Client: An arginine juts from a helix of this ATPase, beside a hydrophobic stretch where my 94-residue minibinder sits.

The target: MTVDVQTEIVIDRPRAQVAGYAIDPSNAPEWYVNIESVEWETPAPLGVGSKLAFVARFLGRRLAYTYEIVELVPDERLVMRTAQGPFPMETTYTFAARGNSSTHMTLRNRGEPRGFSAIGAPLMAAAMRRANRQDLAALKARLEALPSKE

The starting design: DEEDEEDEEEDEDLDPEDVEDAAREYTAAAKRILRARGIDFDEGRVRRVARRFAKKQLRILFAVGLSHLLQNMEELLRDLLAELERILLRVFGQ

A model of the two together, with the target as the first chain:
């Protein structure tokens, strides 16, 4: 069973600034609501094949998973796929310039939870959509709070 | 009769897309359950019951969060299906 959710936002900052911040895994705890930490399992710099350990904490429990970067187009696109975790998941960011000072960003999560029935799919999609919207709203707020260049 | 109550309140914390997705799946599930039990039904009435049920399940989901869902998926889905069947038998059964 595949769950596939895409959300989007407009951030009033230039594409290079938005993409640079969002793609940097060190920043993930800053804008993802439930991410406690991210650690590099492979050396910097970020590229295809980089592996990152994400640790989330929610309701007193730790969830740990490892993502691998499977596609990286600078300032345009990032695709990460689980290497280890509770179920297969793929996360995709896209960034498109909207003039010189705004960016249209999309966030897509595609997952294949095992033992998942048709009656559970809409609940998973709803949960992912809500979480992704909160994450994107936090990302927008953080980027737009940074000083503008003169 | 729960089925006859009109849902007059708009719930601003529920995304219409989430409600429509869940209502579609639960209508299909409800029809399968009723057919397996040999219970006749009006399709419009099934859709209204399924939509109300979907809204309730979404509210429960968002109260407990995504991490809870991931850790307890099989148990929650089993309980969800049992509750839906209980409601259908009450509303449509003899």
């Amino acid at each position: 069973m595949t769950v596939d959710v895409q959300t989007e936002i407009v951030i009033d900052r230039p594409r290079a600034q938005v993409a640079g911040y969002a793609i940097d895994p060190s920043n993930a705890p800053e804008w993802y609501v439930n991410i406690e930490s991210v650690e590099w399992e492979t050396p910097a710099p970020l590229g295809v094949g980089s592996k990152l350990a994400f640790v989330a904490r929610f309701l007193g429990r730790r969830l740990a998973y490892t993502y691998e970067i499977v596609e990286l187009v600078p300032d345009e696109r990032l695709v990460m796929r689980t290497a280890q975790g509770p179920f297969p998941m793929e996360t995709t960011y896209t960034f498109a310039a909207r003039g010189n000072s705004s960016t249209h960003m999309t966030l897509r999560n595609r997952g294949e939870p095992r033992g998942f029935s048709a009656i559970g799919a809409p609940l998973m999609a709803a949960a992912m959509r809500r979480a992704n919207r909160q994450d994107l709203a936090a990302l927008k707020a953080r980027l737009e709070a940074l000083p503008s260049k003169e | 009769d729960e089925e006859d109550e009109e849902d007059e309140e708009e719930d601003e914390d529920l995304d219409p897309e989430d409600v429509e997705d869940a209502a579609r799946e639960y209508t299909a599930a409800a029809k399968r359950i009723l057919r397996a039990r040999g219970i006749d039904f009006d399709e419009g009435r099934v859709r209204r019951v399924a939509r109300r049920f979907a809204k309730k399940q979404l509210r429960i989901l968002f109260a407990v969060g995504l991490s809870h869902l991931l850790q307890n998926m099989e148990e929650l889905l089993r309980d969800l299906l049992a509750e839906l069947e209980r409601i259908l038998l009450r509303v449509f059964g003899q």

Consultant: The structures are modelled, so read every effect on binding as a prediction, not a measurement.

Client: Binder Leu80 rests against target Leu123. Is the predicted effect of L80F on affinity positive, negative, or null?

Consultant: Essentially null, so leucine stays. The ring still meets Leu123, but the pose shifts, adding some contacts and losing binder Glu17's salt bridge to target Arg129. These may cancel out.

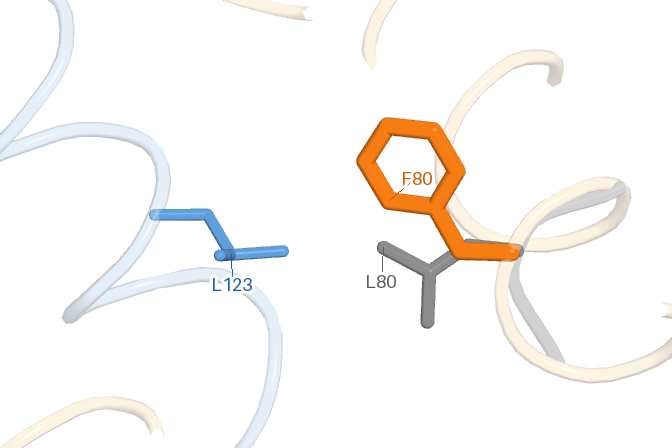
L80F beside target Leu123, with the old binder laid onto the new pose, the old side chain gray, the new one orange and target residues blue. These views use one predicted model apiece and draw its polar contacts as dashes; the text counts only contacts that most of the models share.

Client: Binder Gly65, in a loop, has no lasting target contact. Does binding get worse or better with G65E?

Consultant: Worse, most likely. No reliable bound arrangement emerges. Perhaps this turn needs backbone angles that glycine adopts most easily.

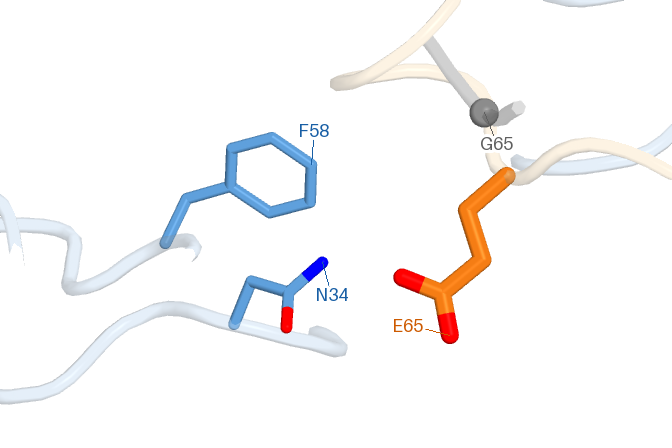
G65E with target Asn34 and Phe58.

Client: Binder Asp18 touches target Ala126 and forms a salt bridge with Arg129. Predict the consequence of D18T for target engagement.

Consultant: Probably weaker engagement, with the binder's placement uncertain. Neutral threonine cannot replace the charge pairing, which may account for it.

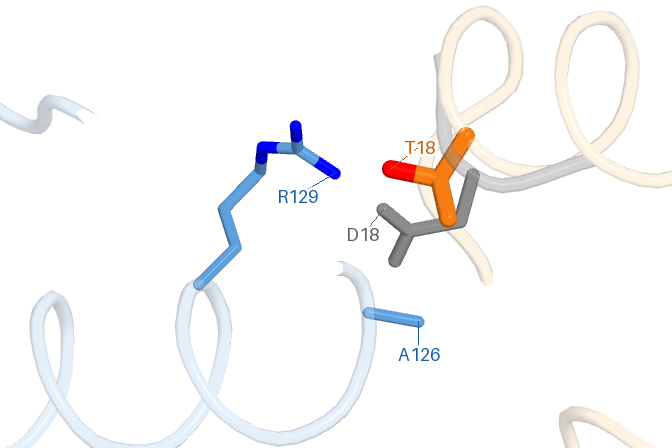
D18T laid onto the earlier design's pose, with target Ala126 and Arg129.

Client: Binder Leu14 lies in a loop, with no consistent hold on the target. How would binding shift with L14E?

Consultant: It would likely weaken. The variant has no dependable pose, and the contacts don't explain why.

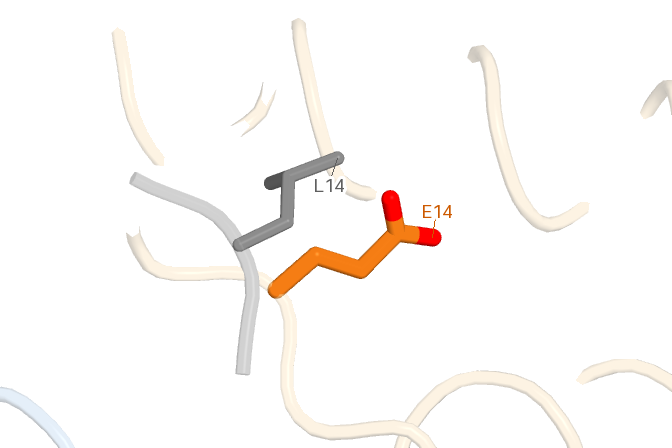
L14E, with no target residue near enough to draw.

Client: Leu61, on the binder's second helix, presses against target Leu123 and Ala127. Would you expect L61A to destabilise the complex?

Consultant: No, the complex is likely stabilised, and greatly, making this the best design so far. Ala61 keeps the Leu123 contact. Binder Gln57, Phe62 and Leu66 newly reach target Leu123, Ala127 and Met128, respectively, though some packing is lost elsewhere. A smaller side chain may let the helices settle together.

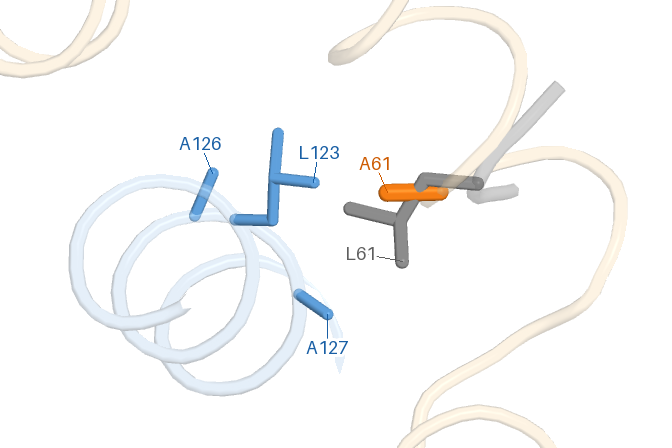
L61A with target Leu123, Ala126 and Ala127.

Client: Binder Asp21 only grazes target Pro122. Is the expected effect of adding D21E positive, negative, or null?

Consultant: Null, so it isn't kept. Glu21 forms a salt bridge with target Arg129, but that arginine already has acidic partners and may gain little from another.

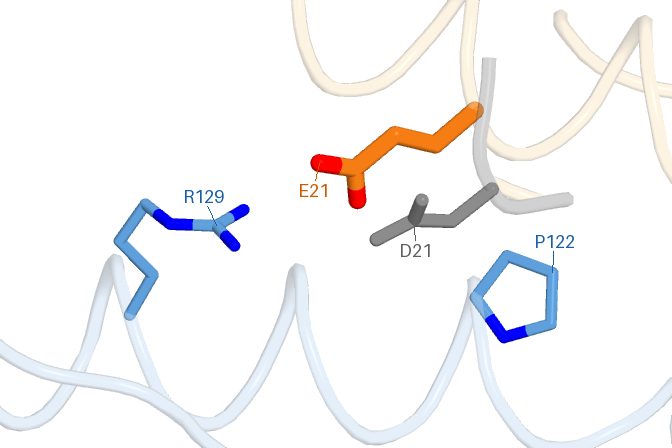
D21E with target Pro122 and Arg129.

Client: Back to binder Asp18, against target Ala126 and Arg129. Does binding get worse or better with D18H?

Consultant: Much worse, most likely. The binder can't be placed with confidence. Histidine is bulkier and lacks the negative charge, and either could matter.

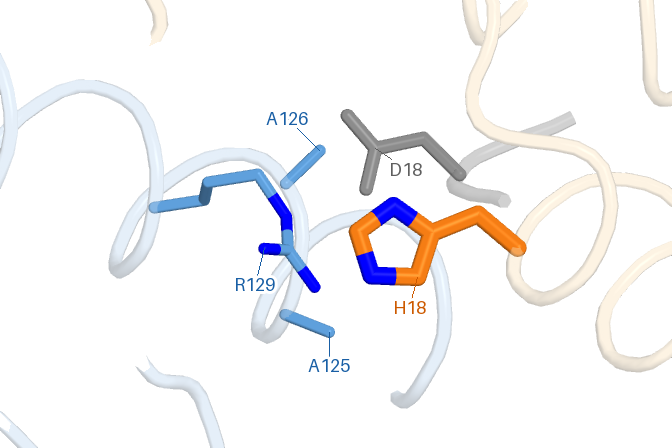
D18H with target Ala125, Ala126 and Arg129.

Client: Binder Phe62 lies over target Ala126, Ala127 and Arg130. What do you predict for engagement with F62L?

Consultant: Probably stronger engagement, and the change is carried forward. Leu62 retains the Ala126 and Arg130 contacts. It may fit this shallow helical surface more comfortably than a rigid ring.

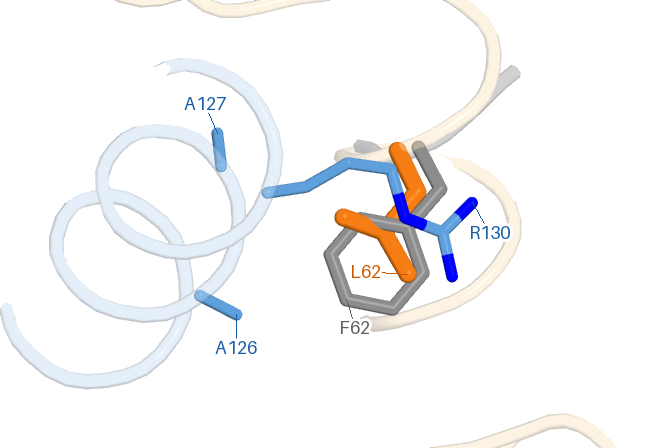
F62L with target Ala126, Ala127 and Arg130.

Client: Binder Leu80 now leans on target Ile119. How would binding shift if the binder took on L80M?

Consultant: It would probably not shift, so Leu80 remains. Methionine touches the same residue, suggesting that various large hydrophobic side chains serve here.

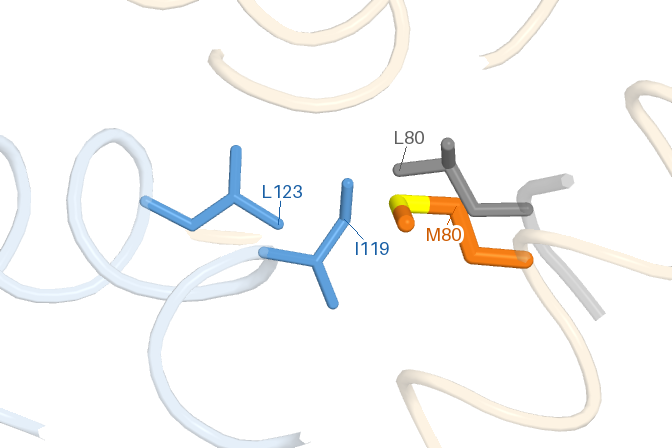
L80M with target Ile119 and Leu123.

Client: Ser67, on the binder's third helix, contacts target Phe58. Would you expect S67L to destabilise the complex?

Consultant: No, it is likely stabilised, and this becomes the best design so far. Leu67 spans target Asn34, Ala56 and Phe58, plausibly burying surface that small, polar serine leaves open. Binder Asp13 also gains a backbone hydrogen bond to target Arg130.

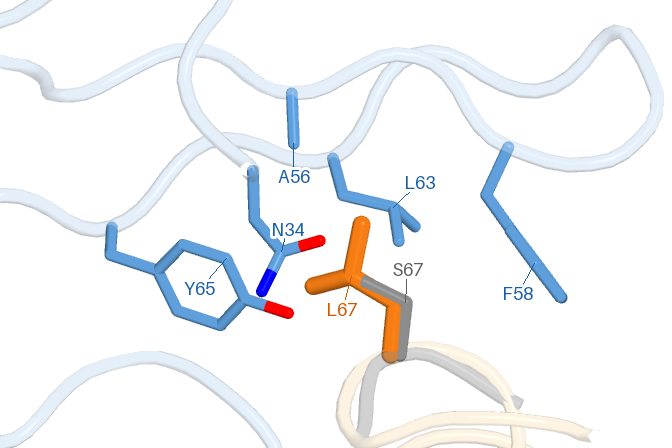
S67L with target Asn34, Ala56, Phe58, Leu63 and Tyr65.

Client: Next door, binder His68 also meets target Phe58. Is the predicted effect of H68V on affinity positive, negative, or null?

Consultant: Strongly negative. Valine still touches Phe58, while binder Met73 loses target Phe116. Valine's weaker helix preference or the missing ring could be responsible, but the contacts hardly explain so large a drop.

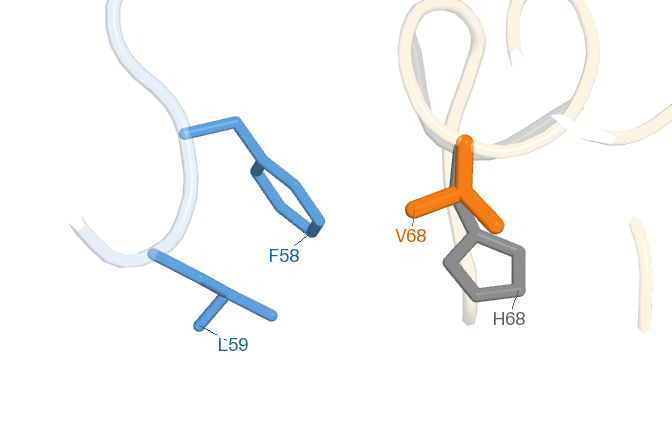
H68V with target Phe58 and Leu59.

Client: Binder Glu17 pairs with target Arg129. Does binding get worse or better with E17D?

Consultant: Most likely neither, and Glu17 stays. The shorter aspartate loses regular contact with the target, so this salt bridge appears dispensable.

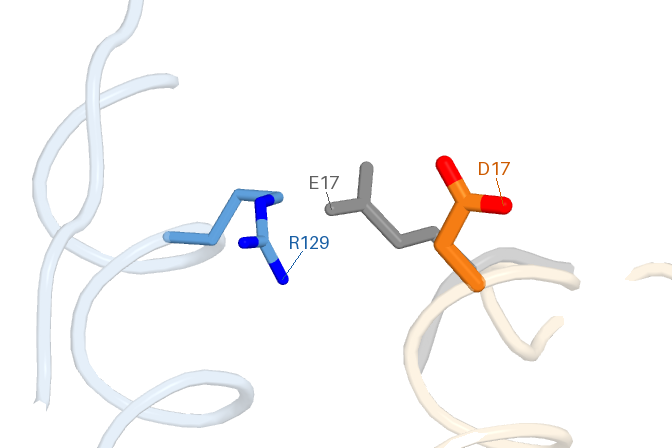
E17D with target Arg129.

Client: Ala29, on the binder's first helix, just brushes target Ile119. Predict the consequence of A29G.

Consultant: Probably no change in engagement, so alanine is retained. Glycine brushes Ile119 too, and the methyl group seems to contribute little.

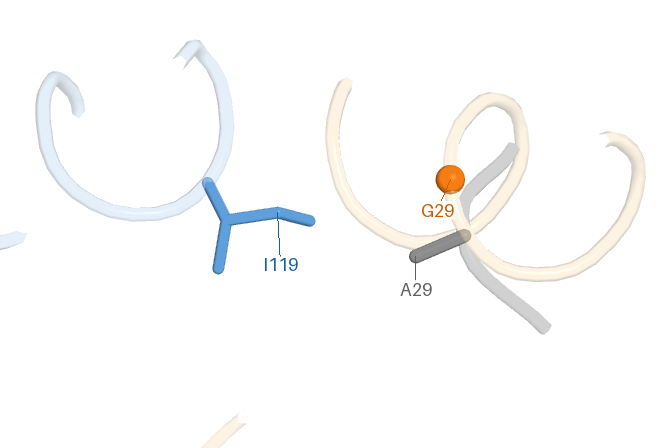
A29G with target Ile119.

Client: Binder Asp21 still skims target Pro122. How would binding shift with D21S?

Consultant: It would probably not shift, and the change is set aside. Serine sits against Pro122, but with aspartate, glutamate and serine faring alike, the position looks tolerant.

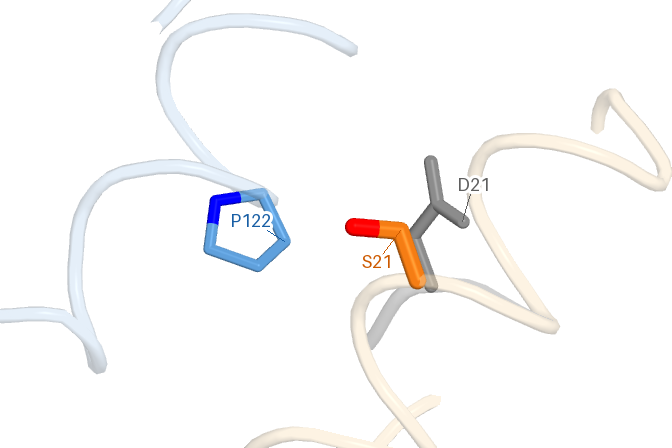
D21S with target Pro122.

Client: Would you expect D18R, replacing the binder aspartate that meets target Ala126 and Arg129, to destabilise the complex?

Consultant: Yes, it is likely destabilised severely, with no trustworthy pose. A long, positive side chain removes the salt bridge and presumably repels Arg129.

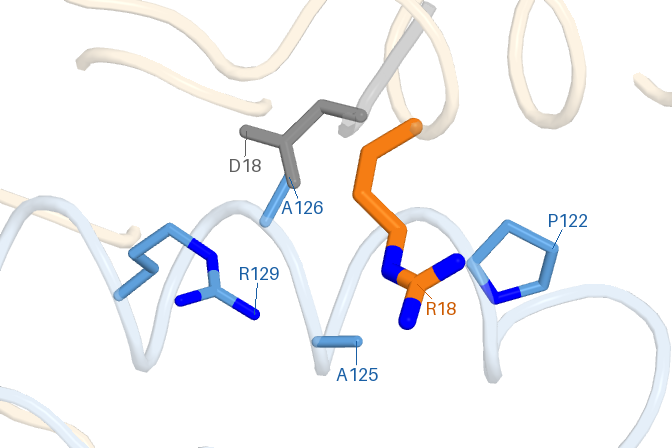
D18R with target Pro122, Ala125, Ala126 and Arg129.

Client: Leu77, on the binder's third helix, rests on target Ile119 and Gly120. Is the predicted effect of L77G positive, negative, or null?

Consultant: Positive, so it joins the best design so far. Gly77 only grazes target Phe116 and Ile119. Binder Met73 trades target Phe116 for Phe87 and Pro113, and target Pro122 gains binder Tyr26 while losing Ala22. Removing bulk may let the neighbours seat better, outweighing glycine's usual cost in a helix.

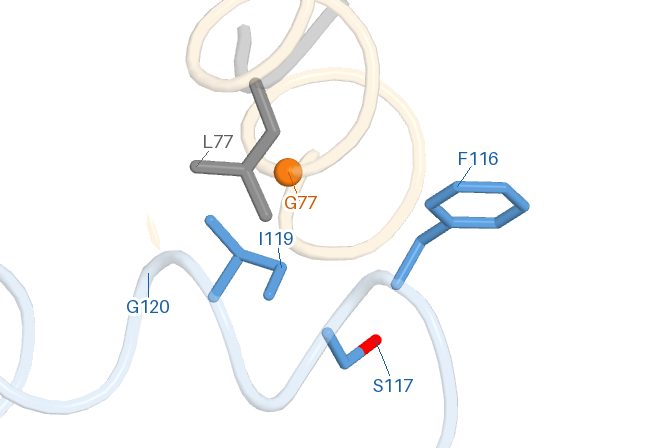
L77G with target Phe116, Ser117, Ile119 and Gly120.

Client: Binder Met73 now nestles among target Phe87, Pro113, Ser117 and Met124. Does binding get worse or better with M73L?

Consultant: Most likely neither, so methionine stays. Leucine exchanges target Pro113 for Pro86 and Gly120, while binder Tyr26 loses target Pro122. Either side chain seems to fill this pocket adequately.

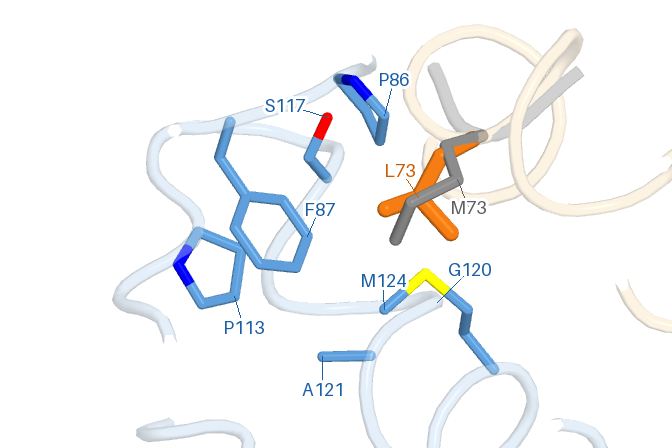
M73L among target residues including Pro86, Phe87, Pro113, Ser117 and Met124.

Client: Binder Gln57 lies against target Leu123. Predict the consequence of Q57M for engagement.

Consultant: Probably weaker engagement. Methionine keeps that contact, and binder Glu74 reaches target Phe116, but binder Tyr26 leaves target Pro122. M73L tolerates that same loss, so the cause is unclear.

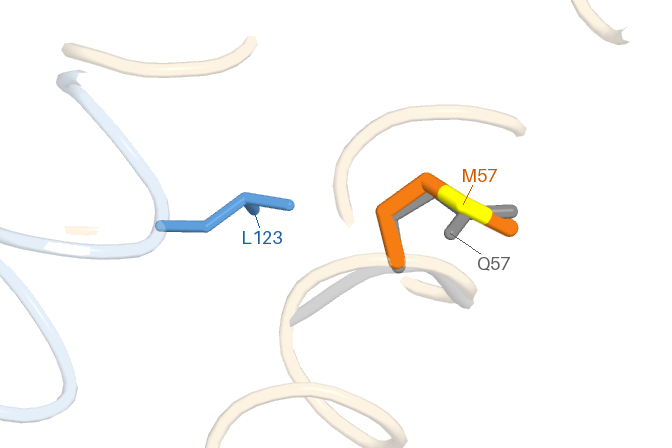
Q57M with target Leu123.

Client: Which design comes out best overall?

Consultant: The one carrying L61A+F62L+S67L+L77G. It is predicted to bind far better than the start, with a confidently modelled interface.

Its sequence: DEEDEEDEEEDEDLDPEDVEDAAREYTAAAKRILRARGIDFDEGRVRRVARRFAKKQLRIALAVGLLHLLQNMEELGRDLLAELERILLRVFGQ

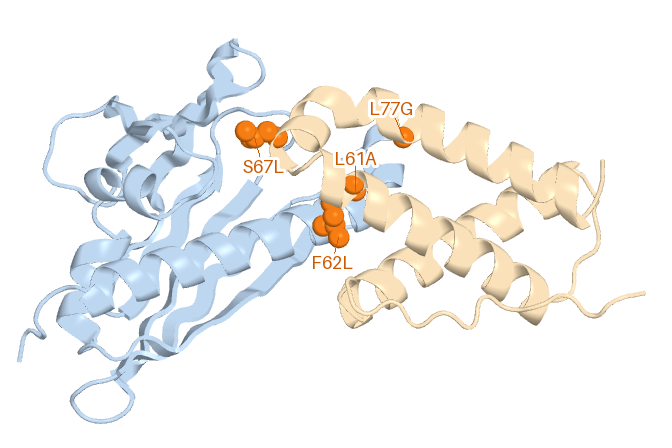
The whole final complex, with the target pale blue, the binder pale orange and the side chains that differ from the start as orange spheres.

Client: So what does this target want from a binder?

Consultant: The predictions favor close hydrophobic packing along the target helix from Ile119 to Met128, supplied by binder Tyr26, Leu58, Leu66, Leu69, Leu70, Met73 and Leu80. Facing that helix, they prefer less bulk at certain binder positions: alanine at 61, leucine at 62 and glycine at 77. Toward the target strand bearing Ala56 and Phe58, they prefer leucine to serine at binder position 67.

They also favor binder Asp18 opposite target Arg129, whereas binder positions 17, 21, 29, 73 and 80 tolerate the changes tried. In the binder, they argue against threonine, histidine or arginine at 18, glutamate at 14 or 65, valine at 68 and methionine at 57.